# Substitutions in a minibinder against a DUF3515 protein

The target was a DUF3515 domain-containing protein from Nocardioidaceae.

Target sequence: MEAPPRRSDDALPAAERRACERLVADLPDAVGDQPREEVTGDELAAAWGDPPVVLRCGVGSPADFTPLSTCQEINGVLWFVPEGQITDQSADVVATSMGSLPRVEVAVPAALRPPQGILTDLSDALGAQGRTPDPDAPCG

Starting binder: GINIILKLDPEETGLPIREIRLTERPDGKEYVVEVTAYDLKGNTHRVKEYVPKGPTAEREIFEALESLLRRVINMFRPPPR

The predicted pose of the binder on its target:
Amino acid sequence: MEAPPRRSDDALPAAERRACERLVADLPDAVGDQPREEVTGDELAAAWGDPPVVLRCGVGSPADFTPLSTCQEINGVLWFVPEGQITDQSADVVATSMGSLPRVEVAVPAALRPPQGILTDLSDALGAQGRTPDPDAPCG
Amino acid sequence: GINIILKLDPEETGLPIREIRLTERPDGKEYVVEVTAYDLKGNTHRVKEYVPKGPTAEREIFEALESLLRRVINMFRPPPR
């Protein structure tokens, strides 16, 4: 599949880009029983299933995120999900890892709800990587 | 400080929640309301909110608890058909 365009400027520091390349290379071949699919147009993205769960590494802070935002901690990884997506079961879930770099965004199609198993698998994958604390985007 | 823990059994309640905690931040100025779910494999899902101490804190703790429970339950609940 072709990767969706990034929502913000792609000026990613070289060290962060390298961390994303390592992370993406080590992502699992399946997430929540969805098989990994090839992605073109963004080497820092990964996808699983159809409709796809799409991960993008090296993204900016979410527009809805504030210092007062509540995050969901799953296996030690802090995820921010906009409140409306949590309460609206017909909405896609867009979860962004917070509190450490590189920042990872995961979009879960509404058709693949509930997102718990998918985010658990991805939390395990992120936790296996060395991550740098992000002092500018704490949760909670 | 305060450390209140309620443990729940999902088989008895039908909800994924296993633990609700009310504690304090180290500076003593805020309560911490925390809800935890564990799946069958032992994976953990936690959410928490801070509530400043003060005259409305009891109401705010219950409001936080409701919000946190909804967040966790909706992350486990399948979409309607």
């Amino acid at each position: 599949m072709e990767a969706p365009p990034r929502r913000s400027d792609d000026a990613l520091p070289a060290a962060e880009r390298r961390a994303c390349e390592r992370l993406v290379a080590d992502l699992p071949d399946a997430v929540g029983d969805q098989p990994r699919e090839e992605v073109t147009g963004d080497e820092l993205a990964a996808a699983w299933g159809d409709p796809p769960v799409v991960l993008r590494c090296g993204v900016g802070s979410p527009a809805d995120f504030t210092p007062l935002s509540t995050c969901q901690e799953i296996n030690g990884v802090l995820w921010f999900v906009p409140e409306g997506q949590i309460t609206d079961q017909s909405a896609d879930v867009v979860a962004t890892s917070m509190g450490s770099l590189p920042r990872v965004e995961v979009a879960v199609p509404a058709a693949l709800r509930p997102p718990q198993g998918i985010l658990t698998d991805l939390s395990d994958a992120l936790g296996a990587q060395g991550r740098t604390p992000d002092p500018d985007a704490p949760c909670g | 400080g305060i450390n209140i823990i309620l443990k729940l059994d999902p088989e008895e309640t039908g909800l994924p929640i296993r633990e609700i905690r009310l504690t304090e931040r180290p500076d003593g100025k805020e309560y911490v309301v925390e809800v935890t779910a564990y799946d069958l494999k032992g994976n953990t899902h936690r959410v928490k909110e801070y509530v400043p101490k003060g005259p409305t804190a009891e109401r705010e703790i219950f409001e936080a608890l409701e919000s946190l429970l909804r967040r966790v339950i909706n992350m486990f609940r399948p979409p309607p058909r």

Every structure and effect on binding here came from a computer model's assessment of the interface, not from measurement.

Variant 1. Together, the binder substitutions Arg46Pro, Arg71Ile and Val72Leu were expected to hurt binding severely. The binder could no longer be placed reliably on the target. In the starting design, Arg46 on its fourth strand made a backbone hydrogen bond with target Glu73, while Arg71 on its helix formed a salt bridge with target Glu83. Proline lacks a backbone NH and may have disrupted the strand pairing, though it was not tested alone.

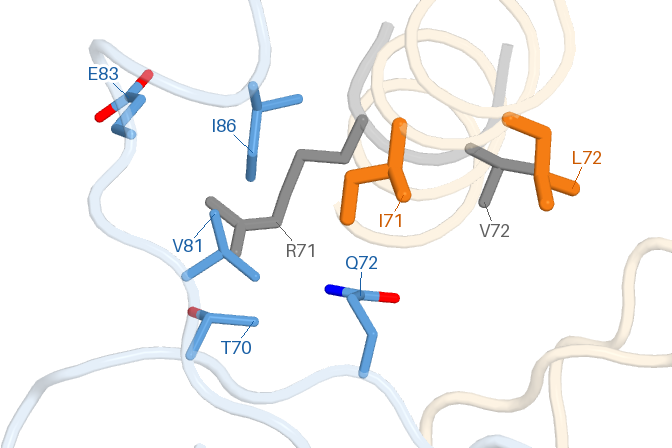
Arg71Ile and Val72Leu near target Thr70, Gln72, Glu83 and Ile86, with old side chains gray, new ones orange and target residues blue. These views use one predicted model apiece and draw its polar contacts as dashes; the discussion ignores those that don't recur across predictions.

Variant 2. Glu30Tyr, on the binder's third strand, was expected to hurt. Neither side chain made steady contact with the target. A hydrogen bond from binder Glu49 to target Thr70 disappeared, but the contacts at position 30 offered no explanation.

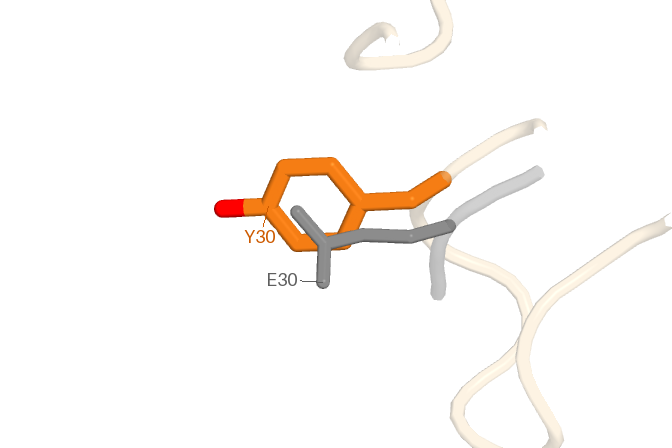
Glu30Tyr, with no target residue near enough to draw.

Variant 3. Arg71Gln was expected to help greatly, and this variant became the parent. Arginine had reached from the helix to the backbone of target Thr70 and Val81, besides pairing with Glu83. Glutamine instead hydrogen-bonded to target Gln72 and rested against Glu83 and Ile86. Nearby, binder Asn74, Met75 and Arg77 gained contacts with target Thr87, Ile86 and Gln89, respectively. The shorter, neutral side chain may have let the helix settle more snugly, outweighing the lost salt bridge.

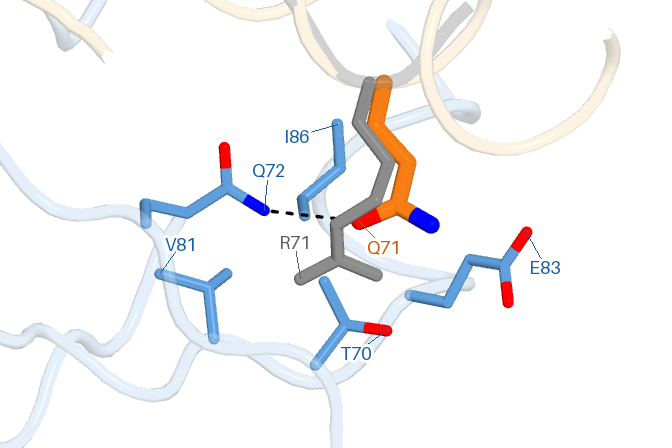
Arg71Gln among target Thr70, Gln72, Val81, Glu83 and Ile86.

Variant 4. Combining Asn43Gln, His45Arg and Glu49Leu was expected to hurt badly. In the parent, binder Asn43 and His45 hydrogen-bonded to target Asn75 and Gln72, respectively. Longer side chains might have crowded this stretch of the fourth strand, but no trustworthy complex emerged to show it.

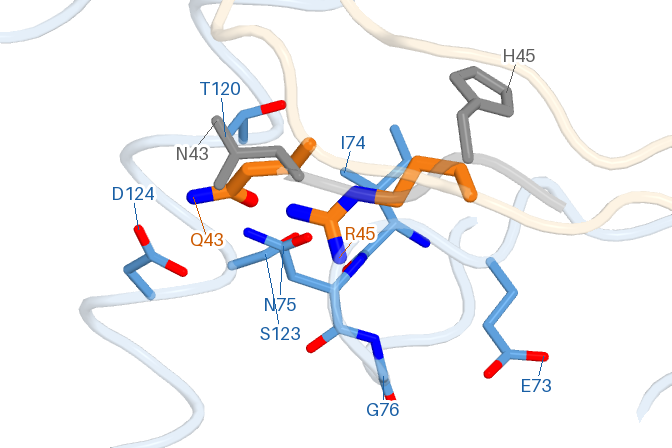
His45Arg and Asn43Gln laid onto the parent's pose, near target Glu73, Ile74, Asn75 and Thr120.

Variant 5. Arg70Glu was expected to make little difference, and the parent was kept. Both side chains leaned from the helix against target Thr87, and binder Arg46 picked up packing with target Glu73. Tolerance of a charge reversal suggested that charge mattered little at position 70.

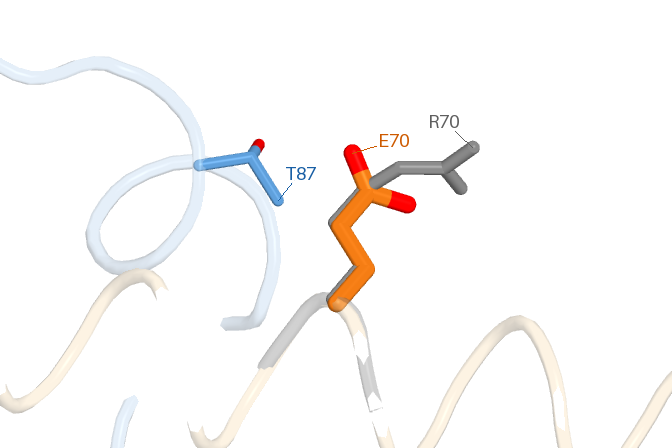
Arg70Glu beside target Thr87.

Variant 6. The single substitution Gln71Ile was expected to hurt. Isoleucine lay against target Thr70, Gln72 and Ile86, but gave up the hydrogen bond to Gln72 and the contact with Glu83. This partly polar patch seemed to suit an amide better than a branched hydrocarbon.

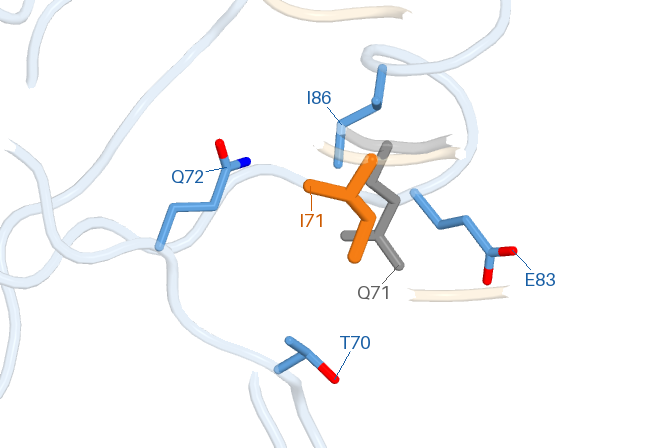
Gln71Ile with target Thr70, Gln72, Glu83 and Ile86.

Variant 7. Val47Phe, Arg70Gln and Gln71Asn were jointly expected to hurt a great deal. Position 47 lost touch with target Thr70, and position 70 with target Thr87. Asn71, a carbon shorter than glutamine, still met target Ile86 but no longer bonded to Gln72. Binder Asn74 and Arg77 also lost contacts with target Gln89, so the damage could not be traced to one substitution.

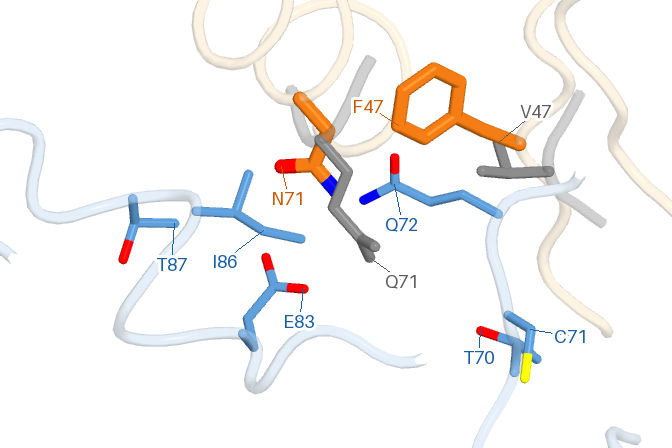
Gln71Asn and Val47Phe near target Thr70, Gln72, Glu83 and Ile86.

Variant 8. The set Asn43Gln, Thr44Ile and Val47Ile was expected to hurt substantially. The contacts changed too little to explain this well. Gln43 kept its hydrogen bond to target Asn75, and Ile44 kept the backbone pairing with that residue while losing a further bond to it. Ile47 no longer touched target Gln72. A new salt bridge from binder Lys41 to target Asp121 evidently did not compensate.

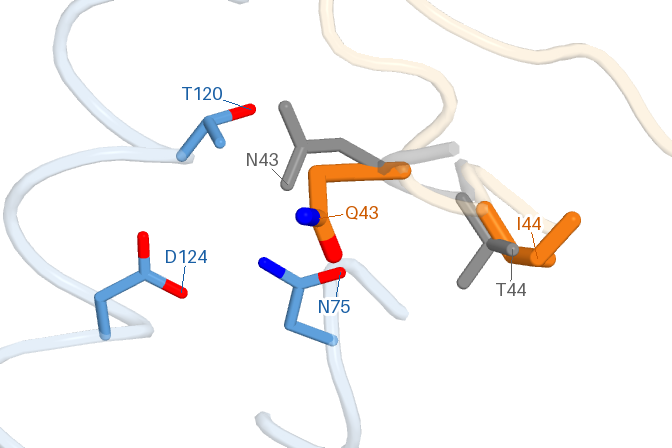
Asn43Gln and Thr44Ile beside target Asn75, Thr120 and Asp124.

Variant 9. Introducing Asn43Ser, His45Gln and Gln71Met was expected to hurt sharply. The small serine lost the hydrogen bond to target Asn75 and only grazed Thr120. Met71 touched target Thr70 and Ile86 without bonding to Gln72. Either loss could have outweighed the hydrogen bonds that Gln45 made with target Gln72 and Gln116.

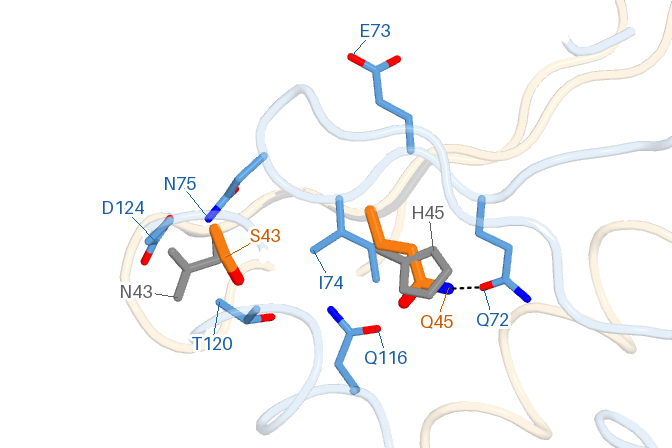
His45Gln and Asn43Ser near target Gln72, Ile74, Asn75, Gln116 and Thr120.

Variant 10. Arg46Ile, Gln71His and Asn74Leu, taken together, were expected to hurt heavily. Ile46 preserved the backbone pairing with target Glu73 but could not form the parent's salt bridge to it. His71 bonded to target Glu83 in place of Gln72, and Leu74 stayed against target Ile86 and Thr87 while losing the hydrogen bonding to Gln89. Each substitution removed a polar interaction, and any might have contributed.

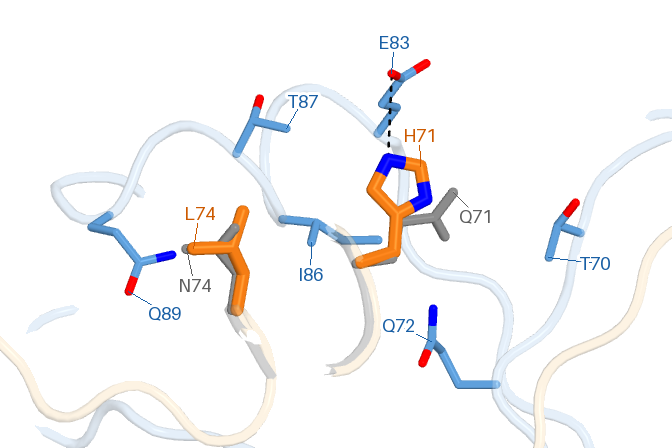
Gln71His and Asn74Leu with target Gln72, Glu83, Ile86, Thr87 and Gln89.

Variant 11. The combination of Thr44His, Gln71Trp and Phe76Ser was expected to hurt severely. The binder shifted, and its residues 43 and 44 lost their hold on target Asn75. Trp71 lodged among target Gln72, Val81, Ile86 and Leu119, while Ser76 retained little of phenylalanine's contact with target Gln116. Accommodating the bulky indole may have pulled the strand out of register.

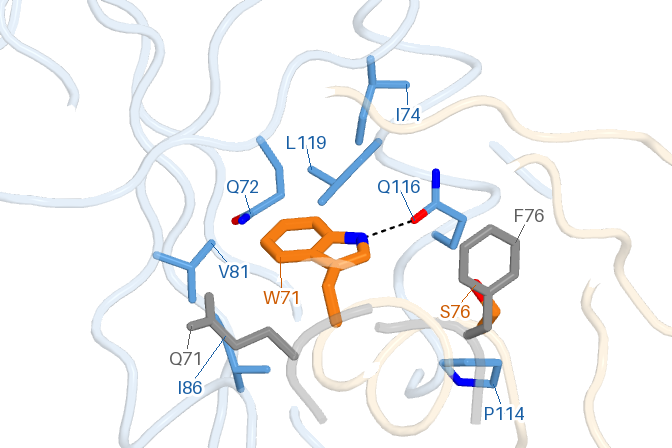
Gln71Trp and Phe76Ser among target Gln72, Val81, Ile86, Gln116 and Leu119.

Variant 12. On its own, Asn74Trp was expected to hurt greatly. Tryptophan covered target Ile86, Thr87 and Gln89, but asparagine's hydrogen bonding to Gln89 vanished, as did the bond between binder Gln71 and target Gln72. The large ring probably disturbed how the helix sat.

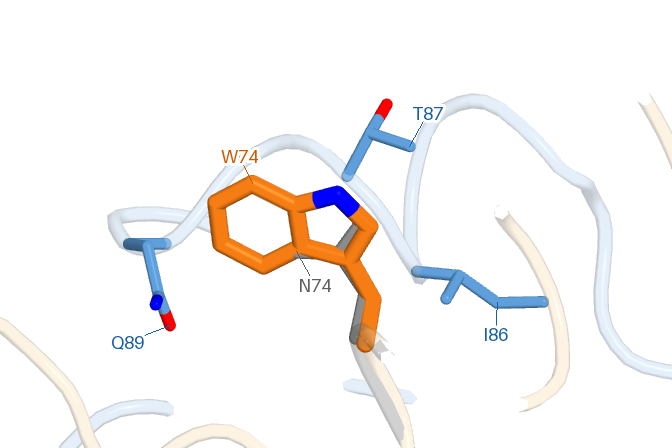
Asn74Trp against target Ile86, Thr87 and Gln89.

Variant 13. With Glu49His, binding was expected to stay about the same, so the parent stood. Glutamate had only brushed target Thr70, and histidine made similarly faint contact with target Leu68 and Thr70, consistent with a position on the rim of the interface.

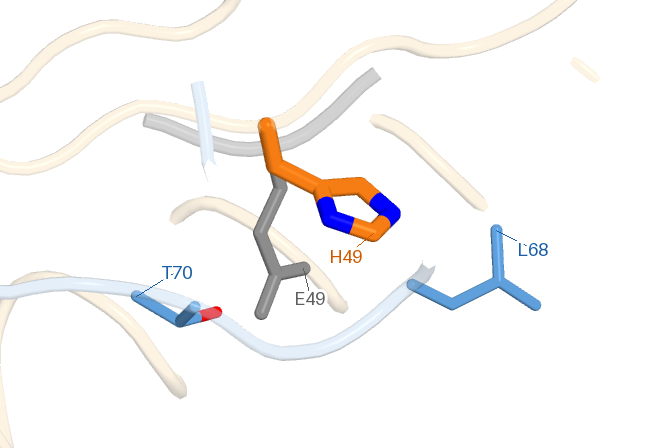
Glu49His near target Leu68 and Thr70.

Variant 14. Glu49Leu, Met75Arg and Arg77Lys were together expected to hurt badly. The model found no dependable bound arrangement. In the parent, Met75 nestled among target Gln72, Ile86 and Pro115, and Arg77 touched target Gln89. Putting a charge into methionine's largely nonpolar seat was a plausible cause, though not an isolated one.

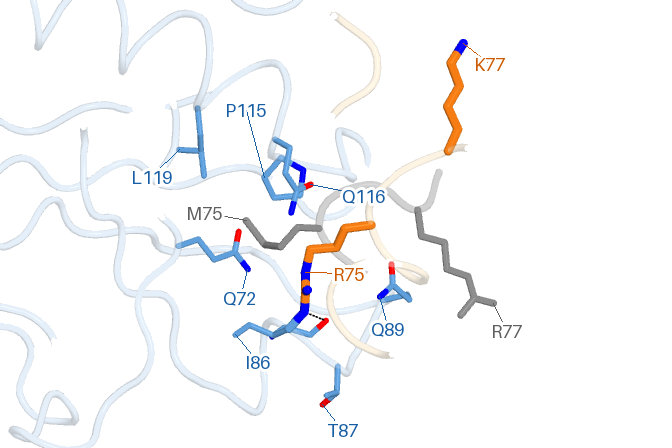
Met75Arg and Arg77Lys with target Gln72, Ile86, Gln89, Pro115 and Gln116.

Variant 15. Combining Asp27His, His45Leu and Glu58Arg was expected to help, and all three passed into the new parent. Only position 45 steadily touched the target. Leucine gave up histidine's hydrogen bond to target Gln72, stayed against Ile74 and reached Gln116, which also gained a hydrogen bond with binder Asp39. Helix contacts with target Glu83 and Thr87 fell away. A nonpolar neighbor may have suited target Ile74, but the other substitutions could have contributed too.

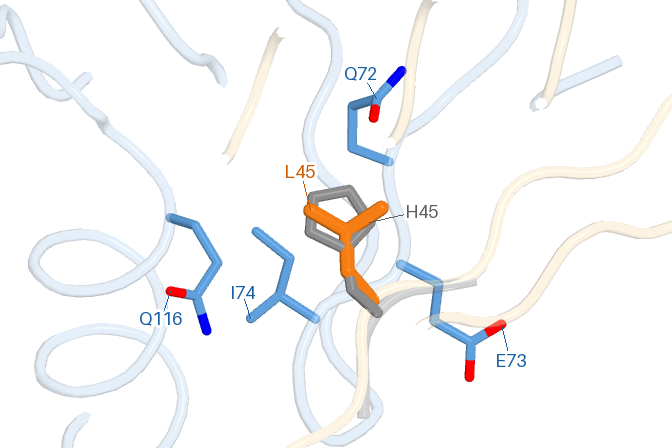
His45Leu beside target Gln72, Glu73, Ile74 and Gln116.

Variant 16. Pro78Phe was expected neither to help nor to hurt, and was not retained. Proline, in the binder's tail, had skimmed target Gln89, Arg113 and Pro114. Phenylalanine met Pro114 more fully, but that extra contact apparently added little.

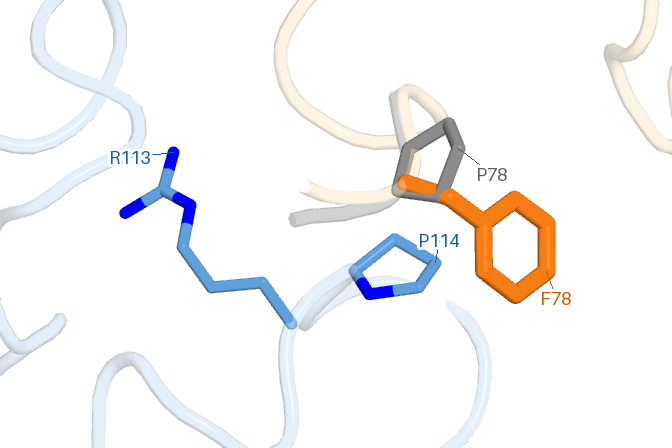
Pro78Phe near target Arg113 and Pro114.

Variant 17. As a group, Thr44Val, Gln71Arg and Phe76Tyr were expected to hurt. Val44 and Tyr76 preserved the contacts with target Asn75 and Gln116. Arg71 restored the salt bridge to target Glu83 and even bonded to Gln72, yet binder Leu45 parted from target Gln116, and binder Val47 from target Thr70. In line with variant 3, arginine may have won its own contacts at its neighbors' expense, although here it did not act alone.

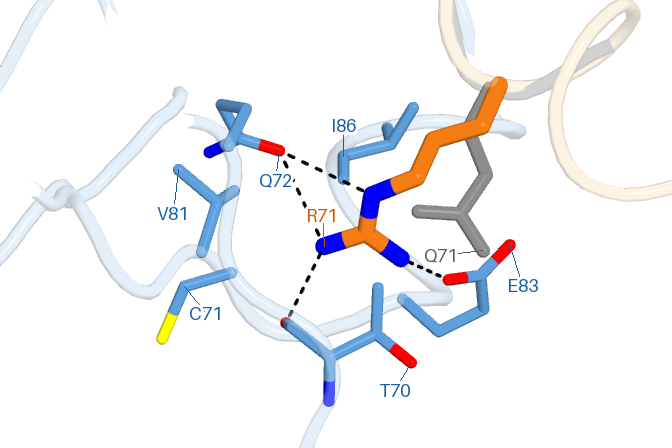
Gln71Arg among target Thr70, Gln72, Glu83 and Ile86.

Variant 18. Arg46Tyr was expected to hurt by a wide margin. Arginine had held target Glu73 through both backbone pairing and a salt bridge, whereas tyrosine scarcely reached it. Binder Leu45 also lost target Ile74, and binder Val47 lost target Thr70 and Gln72. Exchanging the flexible, positive side chain for an aromatic ring seemed to unsettle this whole stretch of strand.

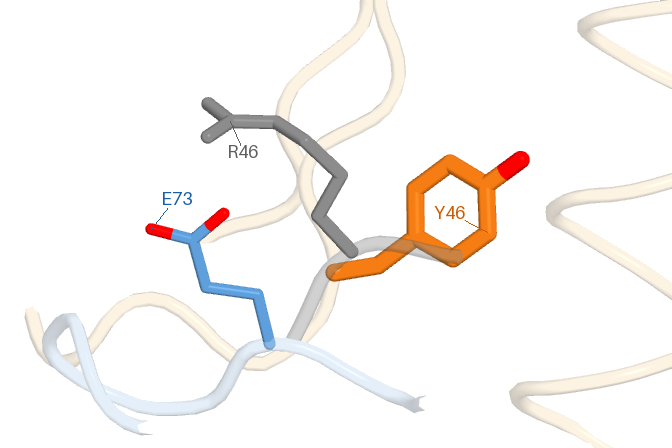
Arg46Tyr beside target Glu73.

The best design was variant 15, carrying Asp27His, His45Leu, Glu58Arg and Arg71Gln. Its interface was modelled with confidence, and it was predicted to bind far better than the starting design.

Final binder: GINIILKLDPEETGLPIREIRLTERPHGKEYVVEVTAYDLKGNTLRVKEYVPKGPTARREIFEALESLLRQVINMFRPPPR

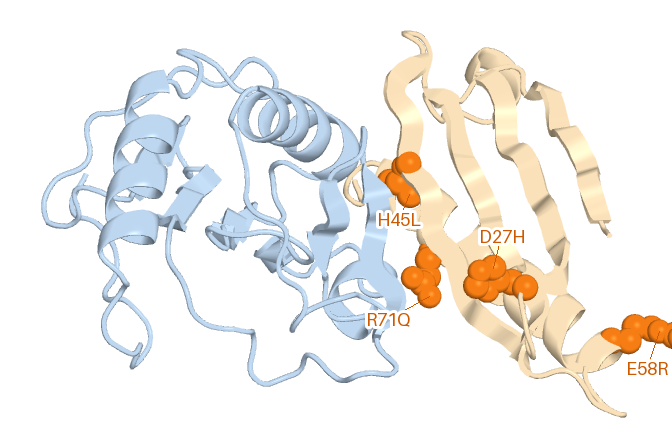
The final complex, with the target pale blue, the binder pale orange and side chains that differ from the start as orange spheres.

The predictions favored a binder that paired a strand with the target and laid a helix alongside. On the strand, that meant backbone bonds from binder positions 44 and 46 to target Asn75 and Glu73, supported by the amide of Asn43 and the positive charge of Arg46. Modest nonpolar side chains at 45 and 47 lay against target Ile74, Thr70 and Gln72, although the case for Leu45 rested on a combined change.

On the helix, the clearest preference was for neutral, polar glutamine at 71, facing target Gln72. The favored design also kept small Asn74 beside target Ile86, flexible, nonpolar Met75 between target Ile86 and Pro115, and aromatic Phe76 against target Gln116. Binder positions 49, 70 and 78 each tolerated a substitution. The predictions argued directly against tyrosine at 30 or 46, tryptophan at 74, and arginine or isoleucine at 71, and more tentatively against proline in the pairing strand or a charge at 75.